# Antibody replacements against a MoaD/ThiS family protein

Target, a MoaD/ThiS family protein from Pseudomonadota: MKVTVKLFALLGRYLPAGALDNAAELDVDEGATPVEVIRRLNVPEAHCHLVLINGHFVPPGERGTVRLNGNDVLAIWPPVAGG

Starting antibody Fv, with each chain numbered sequentially: VH: EVQLQQSGAELVKPGASVKLSCTASGFDLKFQIMHWVKQRPEQGLEWIGRIITLVNDIKYDPKFQGKATITADTSSNTAYLQLSSLTSEDTAVYYCARFYYFSYWGQGTTLTVSS VL: DIVLTQSQKFMSTSVGDRVSVTCKASQNIGYILAWYQQKPGQSPKALIYSASNRASGVPDRFTGSGSGTDFTLTISNVQSEDLAEYFCQQDYGDPLTFGGGTKLEIK

Folding the sequences together gives this model.
Amino acid sequence: MKVTVKLFALLGRYLPAGALDNAAELDVDEGATPVEVIRRLNVPEAHCHLVLINGHFVPPGERGTVRLNGNDVLAIWPPVAGG
Amino acid sequence: EVQLQQSGAELVKPGASVKLSCTASGFDLKFQIMHWVKQRPEQGLEWIGRIITLVNDIKYDPKFQGKATITADTSSNTAYLQLSSLTSEDTAVYYCARFYYFSYWGQGTTLTVSS
Amino acid sequence: DIVLTQSQKFMSTSVGDRVSVTCKASQNIGYILAWYQQKPGQSPKALIYSASNRASGVPDRFTGSGSGTDFTLTISNVQSEDLAEYFCQQDYGDPLTFGGGTKLEIK
């Protein structure tokens, strides 16, 4: 399935080559979780302060269990952006 | 139940400033992207900017840079839009909104700038 | 800026018909396109996000399709209450932009 990942502030360095602005499309396994996507992109989990799925906040304890759906938008901000 | 309640209509003179409010109920504004949108007849919808208070991320459309100031007060669950140096071009309806699956728009605030 | 073009400003249809509203983006925006309905005198209401996902509480007769640059909102079994203006909106890149709108009239 396809999802869109947006990585903000310094997290943008973890986007794959060819990403535009702060966004990249990824092909992921059905039922992938935010943690699985974060790890695949080599983003340190400690840097994932605000995590939104389609604009909805995902608390840290749910990031390993909540499942993404096709065409979901996963947006992530680090603490440094909140500065 | 989710609601976005906006402040009432404003009639102001050119050159003044105004501060519009948008109070959220049914969710915590701290964890949400809150957007502001301007609507004029014949010019349609224009995105002004957004705020995410948890990470202090505030962004504006370049054409509203210096015109608009977006702030929020998490203790009152309220977002604000301040517009400065008002002209007749600022006469519009202004909406606050959250987007995507749980999309909600406020009822809109009519601002009239008249000499 | 990413320009969204809705080439049809006005459309007329009848109750029970099927109608399609189009939106073309000036560059590839993937799936990051939303559709909004605005009835006369009301605030916009979201219908579709991420090209094809229905927002909360939206009837099945509203469907979205497309990706990249060409997007379509389809209204099946048009109802009299579908009299509204329909806008597309992208959130792929800053600034967020809206299409110019398509007014749907029910004859």

All structures and binding outcomes here were computed, and none was measured experimentally.

## Trial 1: H:R50T, H:N56D and L:Y31F

This variant was predicted to bind worse than the starting design, which remained the current lead. (H: and L: mark the antibody's heavy and light chains; target residues have no prefix.) In CDR-H2, H:R50 had grazed F8 and H:N56 had no steady contact, while L:Y31 in CDR-L1 lay against K2, E25 and N71. The variant had no reliable pose, leaving the cause unclear.

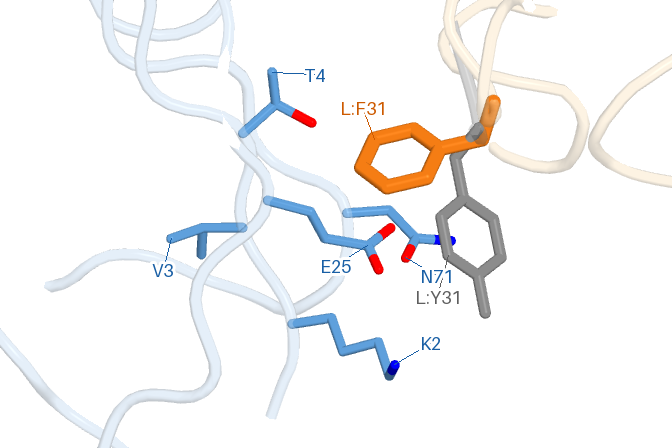
L:Y31F near K2, T4, E25 and N71, with the old side chain gray, the new one orange and target residues blue. Dashes in these pictures mark polar contacts in a single prediction; only those that persist from model to model count as bonds in the text.

## Trial 2: H:D57P and L:S52A

The pair came out behind in the prediction. H:D57 in CDR-H2 had packed against W77 and hydrogen-bonded to it, whereas proline, lacking a polar side chain, only brushed it. L:A52 in CDR-L2 lost the serine's faint contact with N71. New packing elsewhere, on H49 and A23, apparently did not compensate.

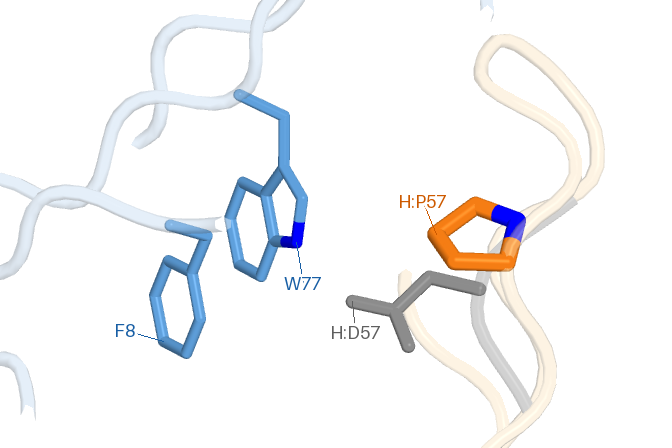
H:D57P with F8 and W77.

## Trial 3: H:D57N, L:Y31L and L:S52D

The model rated this combination less likely to bind and could not place it confidently. Asparagine removed the charge from the partner of W77, leucine removed the ring beside K2, E25 and N71, and aspartate added a charge near N71. Any of these could have mattered.

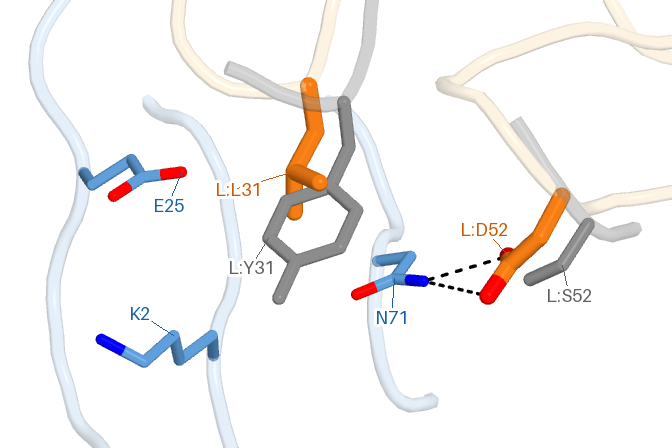
L:Y31L and L:S52D with K2, E25 and N71.

## Trial 4: H:L54V, H:V55L and H:Y100L

Predicted binding was far worse. In CDR-H2, H:L54 had rested on H49 and L50, and H:V55 on L50, W77 and A81; H:Y100 in CDR-H3 lay against N54. All the new side chains were hydrophobic, yet no dependable pose emerged, suggesting that shape mattered too.

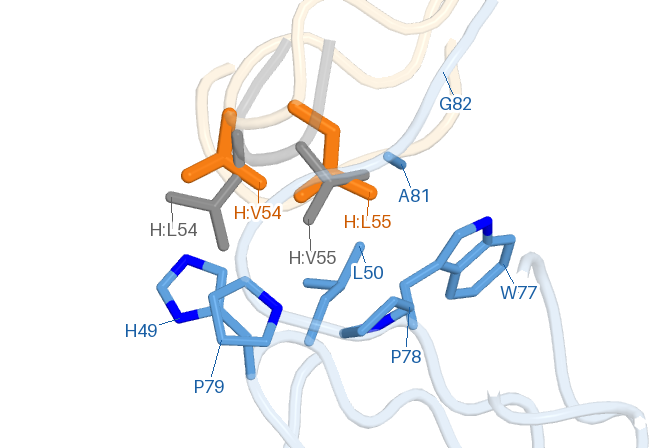
H:V55L and H:L54V with H49, L50, W77 and A81.

## Trial 5: H:D57F, H:Y100L and L:Y92W

These replacements fell far behind in the prediction, with no settled pose. Phenylalanine could not supply the hydrogen bond to W77, and leucine again displaced the ring at N54. Tryptophan added bulk in CDR-L3, where L:Y92 had met L20.

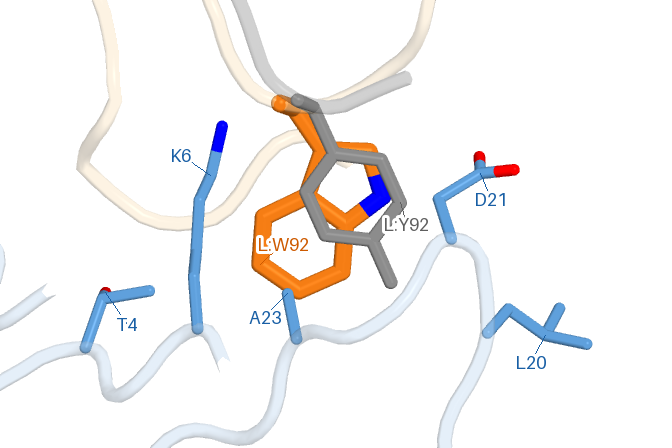
L:Y92W with K6, L20, D21 and A23.

## Trial 6: H:V55F and L:Y31L

By the model, this pair was far less likely to bind. Phenylalanine may have crowded the valine's site among L50, W77 and A81, while leucine offered K2 and E25 no flat face. Without a trustworthy pose, both explanations remained conjecture.

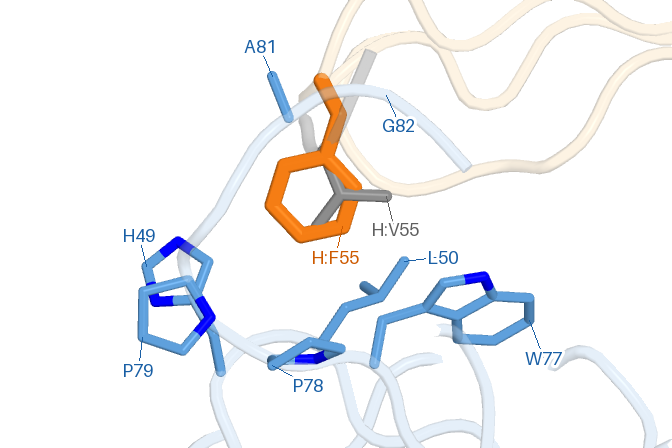
H:V55F with H49, L50, W77 and A81.

## Trial 7: H:D57N and L:Y92G

The variant was predicted to bind worse, and its placement was uncertain. Asparagine resembles aspartate in shape but is generally a weaker acceptor for a donor such as the indole NH of W77. Glycine also removed the side chain that had covered L20.

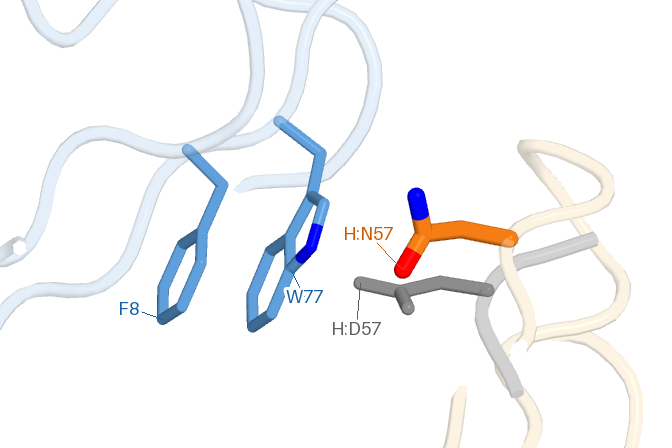
H:D57N with F8 and W77.

## Trial 8: H:I33R, H:L54F and L:Y49M

This set came out far behind in the prediction, lacking a credible pose. H:I33 in CDR-H1 had packed on L52 and W77, a nonpolar patch probably ill suited to arginine's charge. The other replacements enlarged the side chain at H49 and L50 and removed a framework ring from N54. The starting design was still the current lead.

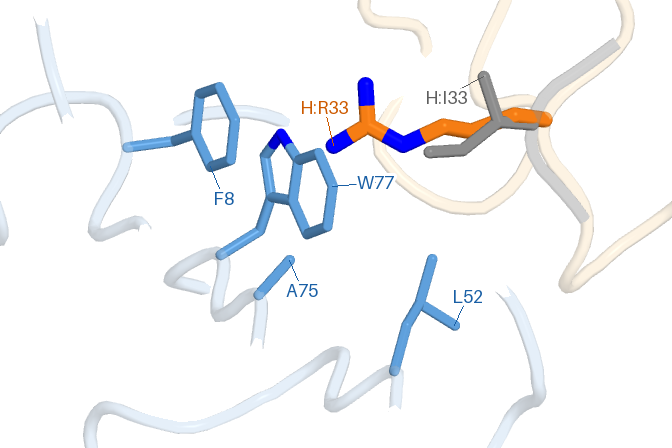
H:I33R laid onto the earlier design's pose, with F8, L52, A75 and W77.

## Trial 9: H:I33L and L:Y31F

The pair was predicted to bind better and became the current lead. Leucine kept the packing on L52 and W77, and phenylalanine kept that on K2, E25 and N71, so the tyrosine hydroxyl appeared dispensable. Elsewhere, L:S50 and L:D94 gained backbone hydrogen bonds to N71 and D21, respectively, and L:Y92 reached A23. The antibody may have seated more closely, though neither replacement could be credited alone.

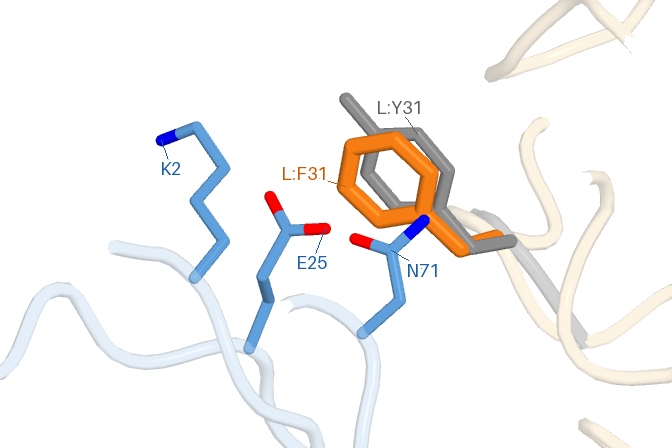
L:Y31F with K2, E25 and N71.

## Trial 10: H:D57E, H:Y100N and L:F31L

The model made this variant far less likely to bind than the current lead. Glutamate preserved the hydrogen bond and packing at W77. However, H:N100 retained N54 but lost V73, and L:L31 retained only N71, suggesting that the smaller side chains could not span what the rings had covered. H:L54 also lost H49, and L:S50 its backbone bond to N71.

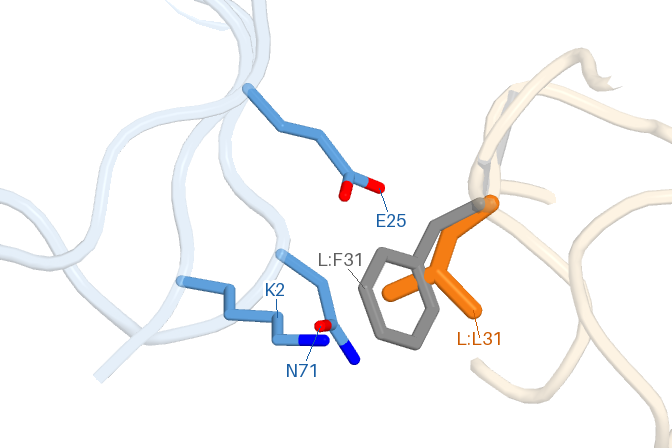
L:F31L with K2, E25 and N71.

## Trial 11: H:N56G and H:F102G

These glycines came out behind in the prediction. Position H:56 had no steady target contact before or after, but H:F102 in CDR-H3 had packed on the target's H56. That contact vanished, as did the one between L:Y49 and N54, although H:V55 gained A81. The missing ring was the more evident explanation.

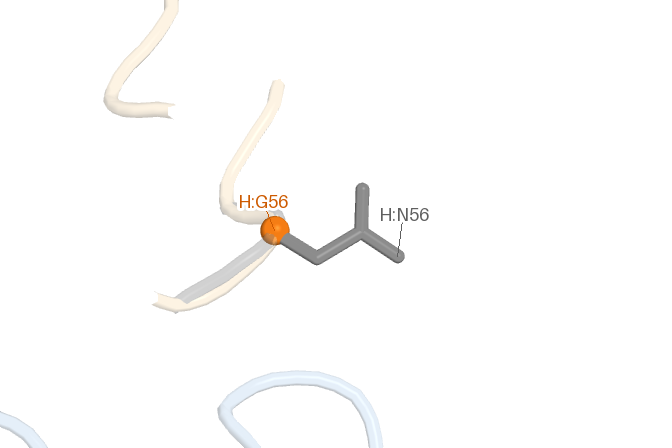
H:N56G, with no target residue close enough to be drawn.

## Trial 12: H:R50Y, L:F31S and L:D94F

Binding was predicted to be far worse, and the model found no convincing pose. Serine removed the ring from K2, E25 and N71. Bulky aromatics meanwhile replaced H:R50, near F8, and L:D94, the CDR-L3 residue with a backbone bond to D21.

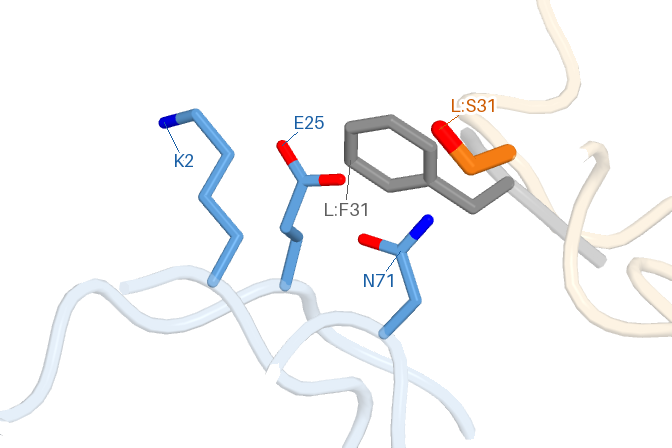
L:F31S laid onto the earlier design's pose, with K2, E25 and N71.

## Trial 13: H:N56G and L:F31S

This pair also fell far behind in the prediction, without a reliable pose. Since H:N56 had no steady contact to lose, suspicion fell on serine, probably too small to cover K2, E25 and N71. The trial 9 design remained the current lead.

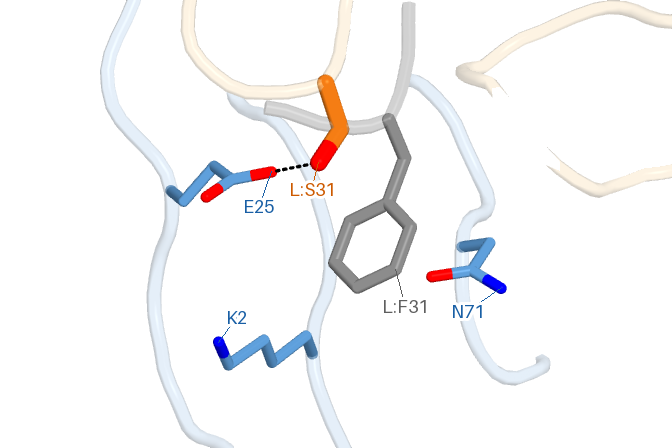
L:F31S with K2, E25 and N71.

## Trial 14: H:N56D, L:S50T and L:Y92F

By the model, this combination was more likely to bind, and it became the current lead. In CDR-L2, threonine kept serine's hydrogen bonds and packing with N71 while adding a methyl group. L:F92 held L20 but lost A23, and H:D56 grazed V80.

Elsewhere, L:F31 reached D72 and L:N53 bonded to the G70 backbone, while the contacts of H:F102 with H56 and L:D94 with D21 disappeared. A better fit around N71 may have outweighed those losses.

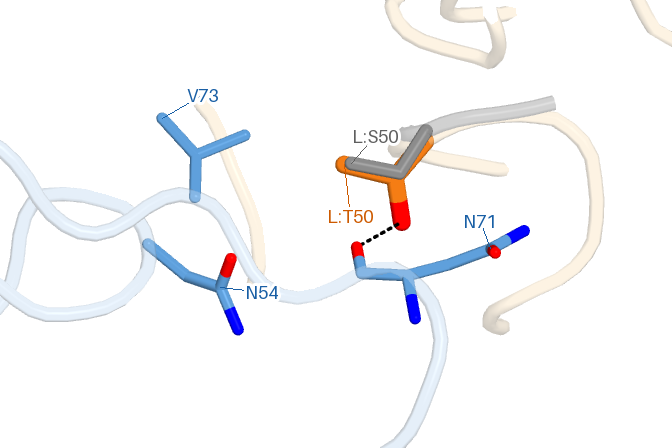
L:S50T with N54, N71 and V73.

## Trial 15: H:D56G, L:G93T and L:P95L

These replacements came out ahead in the prediction and were carried forward as the current lead. In CDR-L3, L:G93 had only skimmed D21, whereas threonine packed against both L20 and D21, plausibly filling vacant space. Neither H:G56 nor L:L95 made steady target contact, so any contribution from them was probably indirect. L:F92 regained A23, L:D94 recovered its bond to D21 and H:I52 gained packing on W77, while L:N53 lost its bond to G70.

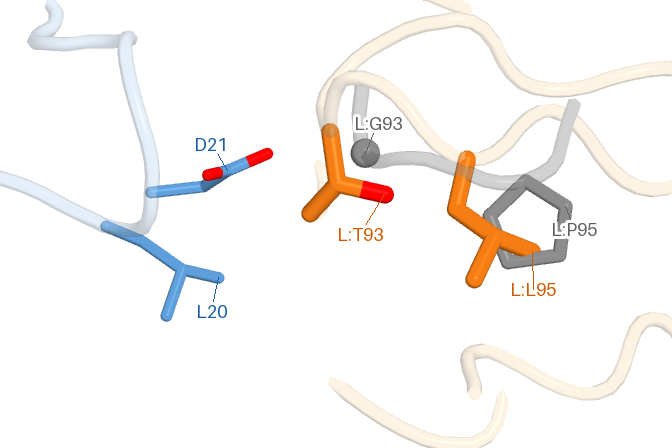
L:G93T and L:P95L with L20 and D21.

## Trial 16: H:Y100G, H:Y101R and L:F31S

The variant was predicted to bind far worse than the current lead. It adopted a different pose, in which H:R101 packed on N54, bonded to the G70 backbone and formed a salt bridge with D72; the tyrosine had only brushed N54. But H:G100 lost N54 and V73, and L:S31 lost K2, V3, T4, E25, N71 and D72. The new polar contacts apparently could not replace the aromatic packing.

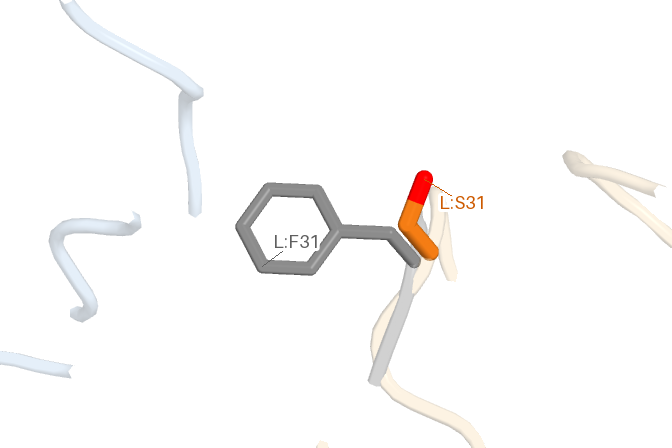
L:F31S with the old binder laid onto the new pose and no target residue close enough to be drawn.

## Trial 17: H:F31I, H:Y100H and L:S52M

The model judged this set far less likely to bind. H:I31 in CDR-H1 still met F57, and L:M52 remained marginal at N71, but histidine's smaller ring kept N54 without reaching V73. The pose shifted, separating H:L33 from L52 and L:F31 from K2 and T4. The current lead stood.

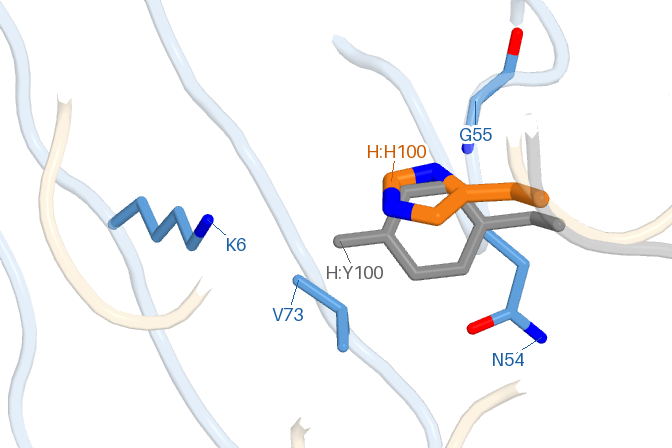
H:Y100H with K6, N54, G55 and V73.

## What the target wants from a binder

The trial 15 design was the best overall, with a confidently modelled interface and far better predicted binding than the start. It carried H:I33L, H:N56G, L:Y31F, L:S50T, L:Y92F, L:G93T and L:P95L.

Final sequences: VH: EVQLQQSGAELVKPGASVKLSCTASGFDLKFQLMHWVKQRPEQGLEWIGRIITLVGDIKYDPKFQGKATITADTSSNTAYLQLSSLTSEDTAVYYCARFYYFSYWGQGTTLTVSS VL: DIVLTQSQKFMSTSVGDRVSVTCKASQNIGFILAWYQQKPGQSPKALIYTASNRASGVPDRFTGSGSGTDFTLTISNVQSEDLAEYFCQQDFTDLLTFGGGTKLEIK

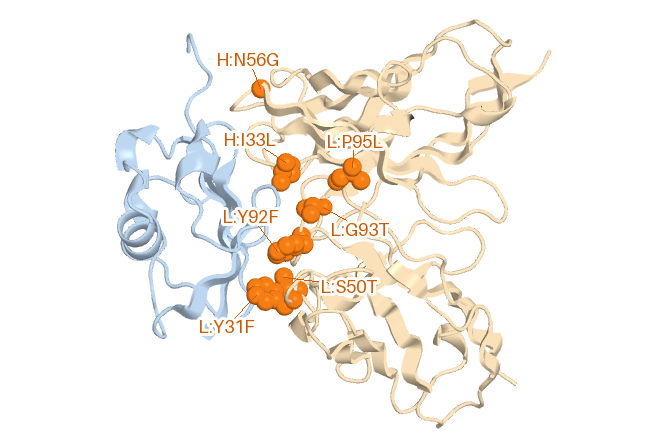
The final complex, with the target pale blue, the binder pale orange and side chains differing from the start as orange spheres.

The predictions favored aliphatic side chains at H:33, H:52, H:54 and H:55 over the patch formed by H49, L50, L52 and W77, with aspartate at H:57 hydrogen-bonding to W77. They also favored aromatic rings at L:31, across K2, T4, E25 and N71, and at H:100, across N54 and V73. Further rings at H:31, L:49 and L:92 covered F57, N54 and L20, respectively.

Threonine suited L:50 beside N71 and L:93 beside L20 and D21. The salt bridge from L:D91 to K6 persisted, though it was never tested.

The predictions argued against shrinking the rings at L:31 or H:100, putting charge at H:33, enlarging H:54 or H:55, or giving up the carboxylate at H:57. Because every trial combined replacements, these preferences remain inferences about individual positions.